# Reading a predicted binder interface on the flagellar assembly factor FliW

One phenylalanine gives this site its character: a greasy aromatic ring, set in a loop beside an acidic residue, that a binder can cover with nonpolar side chains while pairing a positive charge next door. The target is FliW from Bacillales, a protein that helps control flagellar assembly. No measured binding data enter this document; the structures and the effects of every change are all computed.

Target sequence, FliW: MTADHVHQEKANLTIAPIYSFPKGLPGFDQLKEFLLQEHNEVFSLLSAVDQPEISFITVNPFDFIPDYEFSLPDDTMLDIEVNNREQVAVRCIVTWHSEREKITINLLAPLIFNVESFKAKQIVLQNTIYTTKHPLWSSSEAVEEGGDS

Starting binder, 66 residues: QKIHIRPRRKSYRRIRDMKIKELLIKLLDILIYILESAEKNGNKNEFVLEFLLKIIIELLKELQEQ

Here is the predicted structure of the unmutated complex.
Amino acid sequence: MTADHVHQEKANLTIAPIYSFPKGLPGFDQLKEFLLQEHNEVFSLLSAVDQPEISFITVNPFDFIPDYEFSLPDDTMLDIEVNNREQVAVRCIVTWHSEREKITINLLAPLIFNVESFKAKQIVLQNTIYTTKHPLWSSSEAVEEGGDS
Amino acid sequence: QKIHIRPRRKSYRRIRDMKIKELLIKLLDILIYILESAEKNGNKNEFVLEFLLKIIIELLKELQEQ
């Protein structure tokens, strides 16, 4: 591996990838190309290339829900050309509410990205306990916040 | 069916140790970007910005009261 690859990452010259969503996103089916921009190790912004004001904050669900898991449907693997799991990155959209305790993560409908083909799809899990409105922050997420001093 | 998606344990442990104030700092990265992008005002951007600002303000109040 050459130093040129490492240099580009450190120089912050990396261009965030554009993913093709062949089926679009629900409610935005005419928007087929989205930029996935990593802002830090927790949050990435998914924004429409043609209308950047259409954007969604996403997280890695495995960072918040330790037992989140599912099988990748066969039609999804075909649609985004997945052949092995090393090609797959998963994110979930954060859904807004007026109070922070009610901000939720959509575990029912993860975003599946193929990091080699640059195709992606939002899928809806079948026969699952997961919901669209799982709390992102809870008092039991805690962590050291629970100190009673 | 032939590909099963599950957590990577190392990544999970690191985020679970992260306090709310650290998450707030990481949300500010997104807020700054969205504000710079939304100057042309989008269709739904204002609602996302309003909710994000409200979250950040609430978390800042909690940090100040510690």

The phenylalanine is the target's F43, and its acidic neighbor is E41. In the starting model, the binder's helix 1 lies over them: K26 forms a salt bridge with E41, while L27 and I30 cover F43. Before that helix, a long loop runs along the target, where the backbones of the binder's I3 and I5 hydrogen-bond with those of L72 and F70. Helix 2 brings F51, L52 and I55 to the target's W96, and E62 to its R100.

Each variant below changes the parent sequence, meaning the best design so far. Its swaps are kept only if binding is predicted to improve.

## The W137 corner and the E69–S71 edge

The first variant makes one swap near the start of helix 1. Our calculations indicate that I to P at position 20 favors complex formation with the target, so P20 joins the parent sequence. I20 has no steady target contact, and P20 only grazes W137 and E141. Nearby, the binder's L24 now rests against W137, and D29 gains hydrogen bonds to H39. Proline's rigidity may help here, though the contacts alone don't prove it.

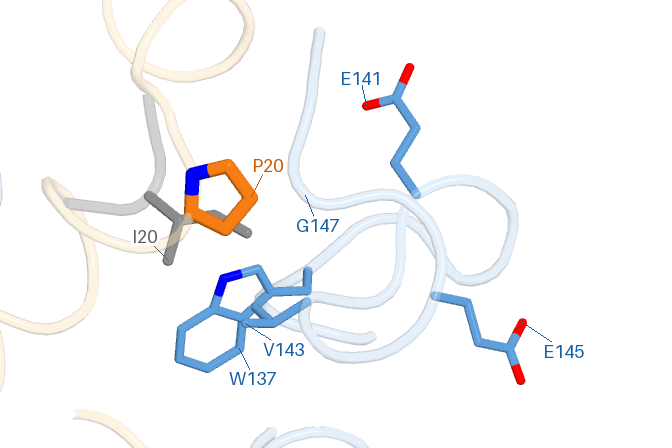
Close-up of I to P at position 20, with the old side chain in gray, the new one in orange and target residues W137, E141, V143, E145 and G147 in blue. These views use one predicted model apiece and draw its polar contacts as dashes; only those that persist from model to model count as bonds in the text.

The next variant pairs H to R at position 4, in the loop, with E to D at position 58, in helix 2. Predicted binding after these swaps is weaker, and the parent stays. H4 hydrogen-bonds to E69, S71 and the backbone of F70. R4 gains a salt bridge with E69 but loses the bond to F70's backbone. D58 keeps its salt bridge with R100. L24 also leaves W137, and D29 loses H39. The added charge pairing apparently doesn't make up for these losses, but the two swaps can't be separated.

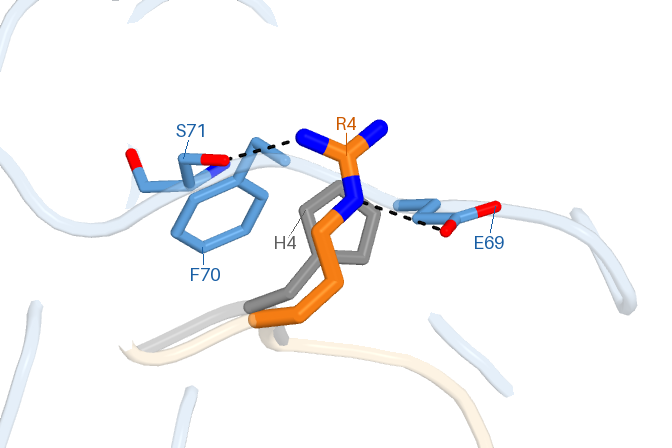
Close-up of H to R at position 4, with target residues E69, F70 and S71.

With R to A at position 16 and F to N at position 47 introduced together, the predicted affinity of the binder falls; neither is kept. R16 lightly touches D63, whereas A16 sits against W137. F47 brushes W96, whereas N47 brushes E53 and S55. The whole pose shifts, costing M18 its contact with V42 and L24 its contact with W137. Losing a positive charge near D63 and an aromatic ring near W96 may both matter, but the shift blurs any finer reading.

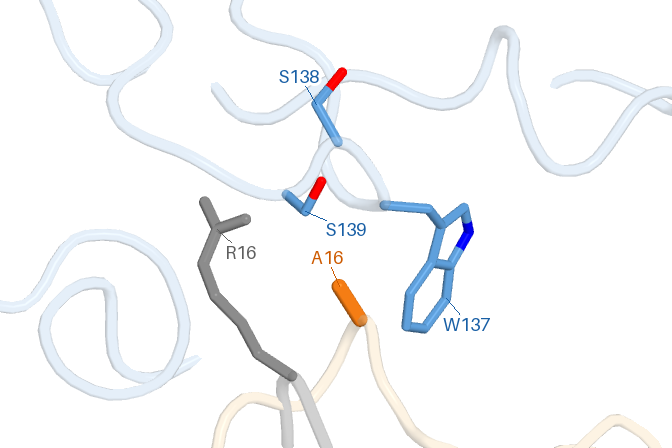
Close-up of R to A at position 16, with the old binder laid onto the new pose and target residues W137, S138 and S139.

## From Q37 and H39 to the F62–F70 patch

Once Y to F at position 33 is made, the predicted interaction is preserved as in the parent sequence, which stays unchanged. In helix 1, Y33 hydrogen-bonds to Q37 and lies against Q37, H39 and L45. F33 gives up Q37 but keeps H39 and L45. The aromatic ring therefore seems to matter more here than the hydroxyl.

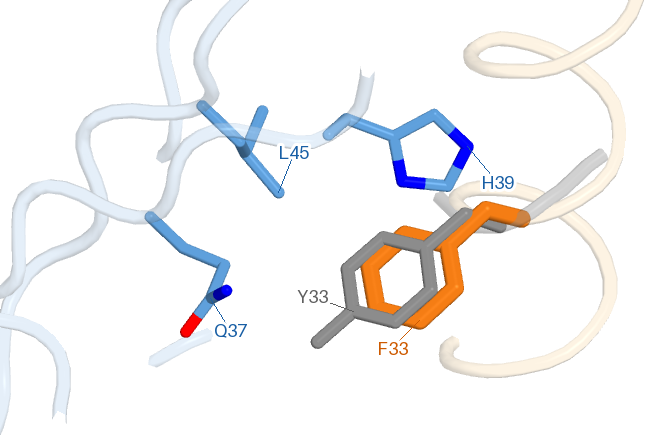
Close-up of Y to F at position 33, with target residues Q37, H39 and L45.

Should I to A at position 5, K to E at position 26 and D to E at position 29 be made together, recognition of the target is predicted to deteriorate; all three are dropped. A5 keeps the backbone pairing with F70 but no longer reaches F62, L72 or V88. E26 still bonds to N40 but loses the salt bridge with E41, and E29 loses its hydrogen bonds to H39. A smaller nonpolar side chain and a negative charge facing E41 are both plausible causes, and the variant can't rank them.

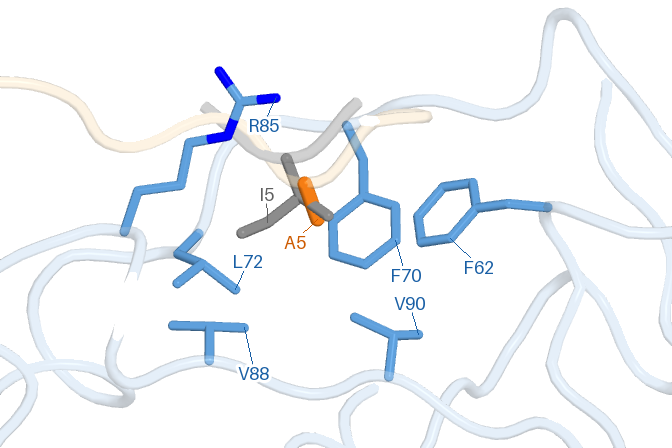
Close-up of I to A at position 5, with target residues F62, F70, L72, R85, V88 and V90.

For Y to F at position 12 with L to S at position 24, the predicted outcome is no change in affinity, and the parent stays. F12 loses Y12's contact with P66. S24, small and polar, merely skims R100 and W137, where L24 packs firmly. Elsewhere, M18 reaches E41 and I55 reaches H97, which may offset the losses.

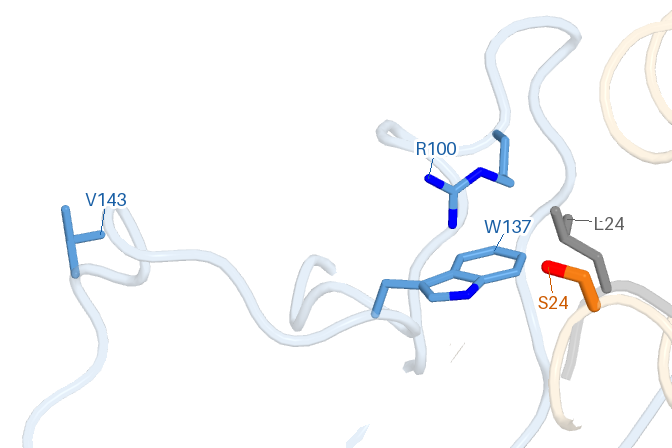
Close-up of L to S at position 24, with target residues R100, W137 and V143.

## Around F43, E41 and D63

The next variant combines R to S at position 9, L to I at position 23 and K to R at position 26. Our calculations indicate that the trio favors complex formation, and all three swaps enter the parent. Position 9 has no steady target contact either way. I23 keeps F43 and W137 but drops V42. R26 repeats every contact of K26, including the salt bridge with E41, as its shared positive charge would suggest. The contacts don't explain the gain, and no single swap can claim it.

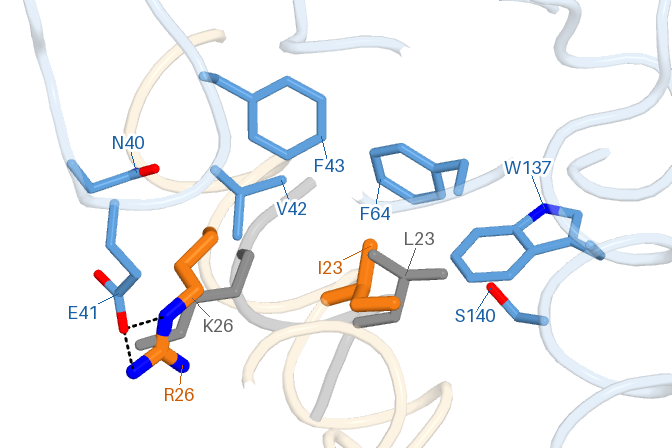
Close-up of K to R at position 26 and L to I at position 23, with target residues N40, E41, V42, F43, F64, W137 and S140.

Binding after I to V at position 15 is predicted to be stronger, so V15 is kept. This loop residue lies beside E41 and D63 before the swap, and beside E41, V42 and D63 after it. D29 loses its packing against H39. The slightly smaller nonpolar side chain may simply fit better next to V42.

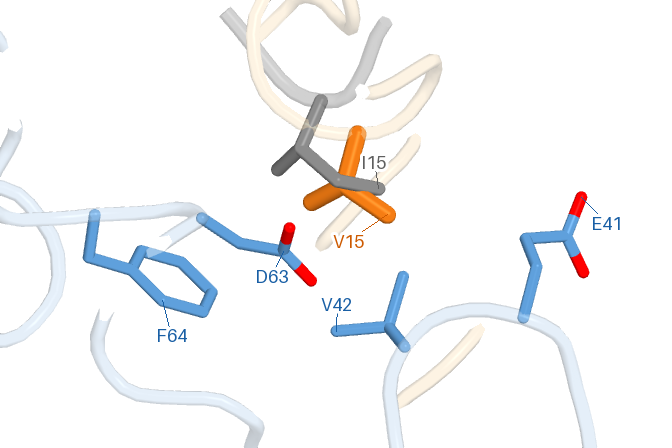
Close-up of I to V at position 15, with target residues E41, V42, D63 and F64.

## R100, and back to the N40–F43 stretch

With I to V at position 55 and E to Q at position 62 introduced, the predicted affinity rises, and both helix 2 swaps are kept. V55 holds W96 and S98 but releases H97. E62 has a salt bridge with R100 but also sits near the like-charged E101. Q62 instead hydrogen-bonds to the backbones of S98 and R100. Removing the clash of charges with E101 may be worth more than the salt bridge, though V55 could contribute too.

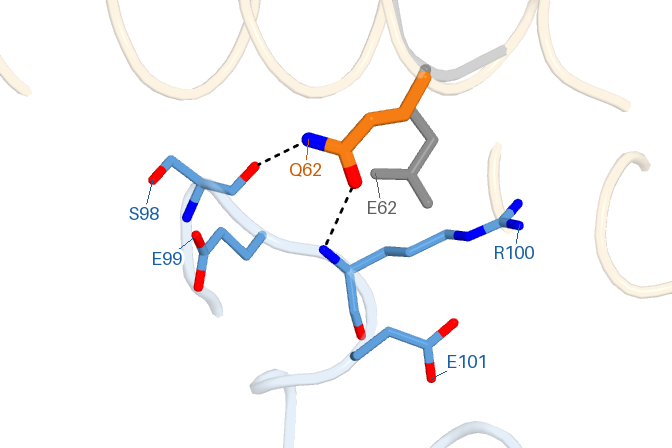
Close-up of E to Q at position 62, with target residues S98, E99, R100 and E101.

Once P to L at position 7 and R to G at position 26 are made, the predicted interaction is severely undermined, and the parent stays. L7 keeps F62 and adds P66. G26 retains only its backbone hydrogen bond to N40; the salt bridge with E41 and the packing over N40, E41, V42 and F43 vanish. Losing that charged side chain is the likelier cause, but the variant doesn't isolate it.

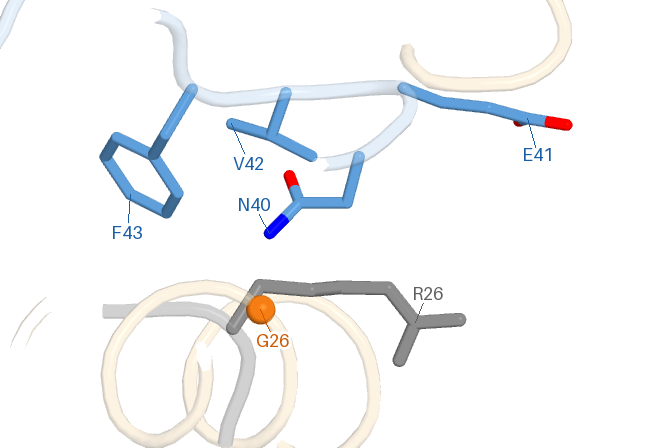
Close-up of R to G at position 26, with target residues N40, E41, V42 and F43.

## L45 and I57, the N84 side, and E41

Should I to L at position 30 be made, recognition of the target is predicted to continue unaltered; the parent keeps I30. L30 still covers H39, F43, L45 and I57, losing only S44. The two side chains are equally nonpolar and alike in size, which fits the result.

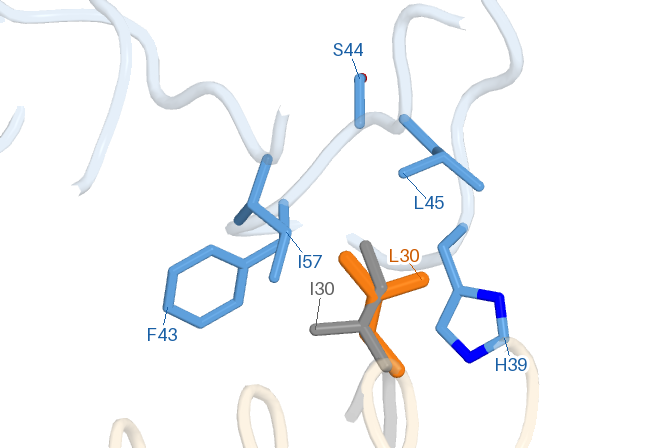
Close-up of I to L at position 30, with target residues H39, F43, S44, L45 and I57.

For I to Y at position 3 with D to S at position 29, the predicted outcome is again no change in affinity, so neither is adopted. Y3 keeps the backbone pairing with L72, spreads onto V82 and N83, and hydrogen-bonds to N83's backbone. S29 keeps its backbone bond to H39 and adds another. Against this, R6 loses its backbone bond to R85 and now sits close to that like charge, which may cancel the gains.

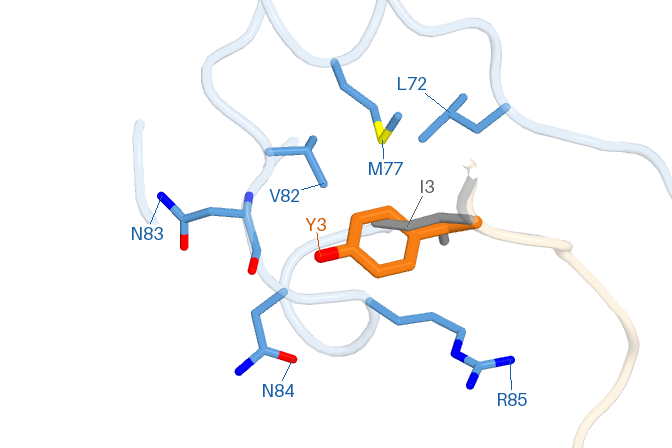
Close-up of I to Y at position 3, with target residues L72, M77, V82, N83, N84 and R85.

Our calculations indicate that R to E at position 14 is neutral toward complex formation, and the parent stays. R14 forms a salt bridge with E41; E14 has no steady target contact. R26 still pairs with E41, which may cover the loss.

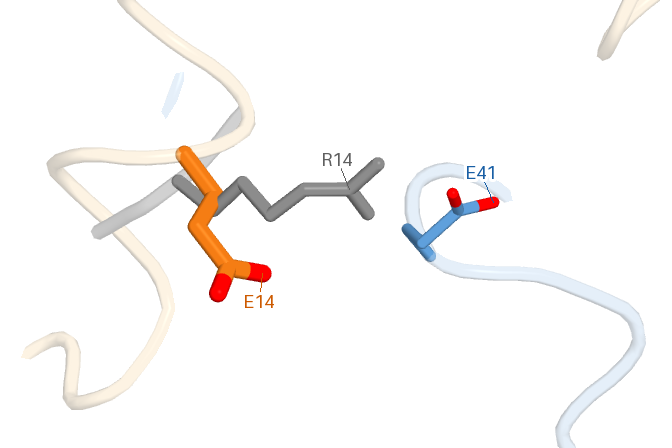
Close-up of R to E at position 14, with target residue E41.

## Position 3 again, with W96, F43 and W137

The next variant joins I to Y at position 3, H to G at position 4 and L to R at position 52. Predicted binding is far weaker, and none is kept. The model gives no reliable placement for the binder, so new contacts can't be read. In the parent, H4 hydrogen-bonds to S71 and L52 lies against W96. Y3 was tolerated alongside S29, so suspicion leans toward the other two swaps, perhaps the charge placed where L52 meets W96.

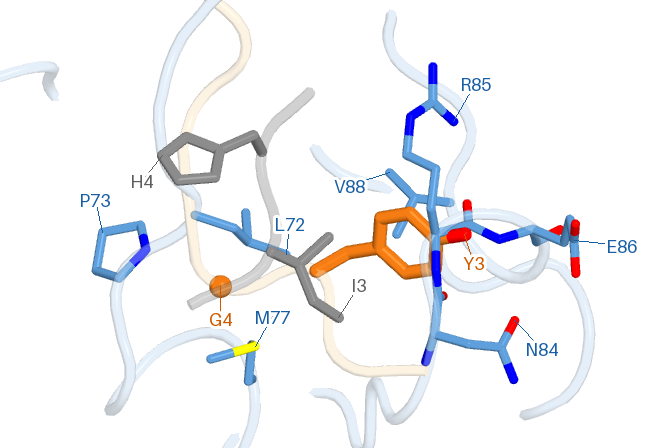
Close-up of I to Y at position 3 and H to G at position 4, with the variant laid onto the earlier design's pose and target residues L72, P73, M77, N84, R85, E86 and V88.

With I to F at position 3, R to Y at position 26 and I to V at position 30 introduced, the predicted affinity falls, and the parent stays. F3 keeps its backbone pairing and gains V82 and N83. Y26 still covers N40, V42 and F43 but loses E41, and V30 lets go of S44 and L45. The missing positive charge at position 26 is a reasonable suspect, not a proven one.

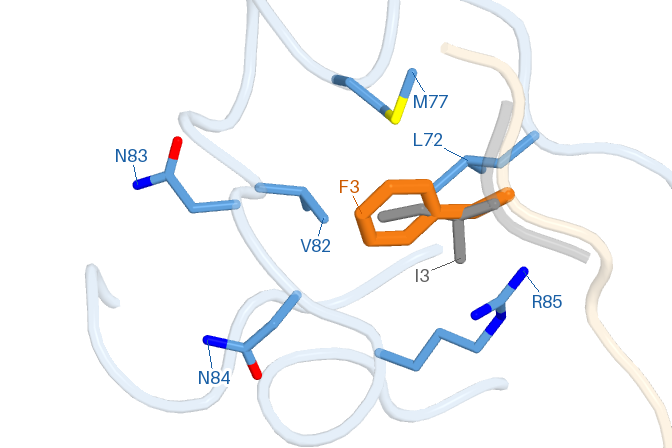
Close-up of I to F at position 3, with target residues L72, M77, V82, N83, N84 and R85.

Once L to W at position 24 is made, the predicted interaction is undermined, and L24 stays. W24 keeps W137 and even adds R100, so the contacts don't explain the loss. Tryptophan's extra bulk may be hard to accommodate.

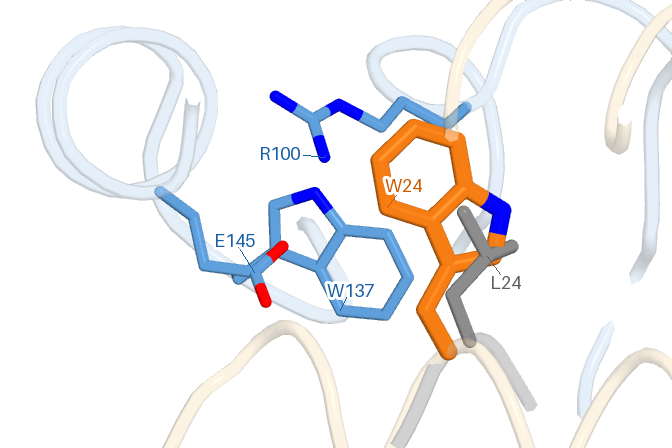
Close-up of L to W at position 24, with target residues R100, W137 and E145.

The best design overall therefore carries P20, S9, I23, R26, V15, V55 and Q62, and is predicted to bind far better than the starting binder.

Final binder: QKIHIRPRSKSYRRVRDMKPKEILIRLLDILIYILESAEKNGNKNEFVLEFLLKVIIELLKQLQEQ

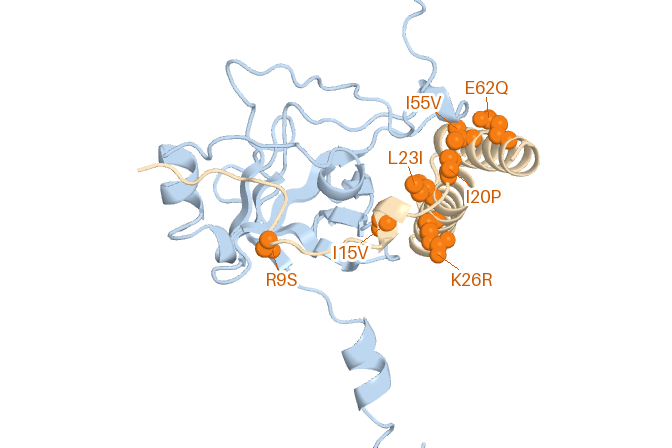
The whole final complex, with the target in pale blue, the binder in pale orange and the side chains that differ from the start as orange spheres.

## What this target wants from a binder

The predictions favor a positive, long side chain at position 26, over F43 and beside E41. Glutamate, glycine and tyrosine there all belong to weaker variants, though always with other swaps. Around it, position 30 wants a nonpolar side chain, with isoleucine and leucine equivalent, and position 33 wants an aromatic ring, with or without its hydroxyl.

In the loop, valine at position 15 and proline at position 20, at the start of helix 1, are the clearest gains, each tested alone. Isoleucine at position 5 suits the patch around F62 and F70, and histidine at position 4 looks worth keeping, but the evidence for both comes from combined swaps. Position 3 tolerates tyrosine.

Along helix 2, a neutral, polar glutamine at position 62 suits the backbone near R100, and nonpolar residues suit W96.

Avoid a negative charge at position 26, and be wary of a charge facing W96 and of shrinking position 5. Avoid tryptophan at position 24. Don't count on every salt bridge either: the one from position 14 to E41 appears dispensable.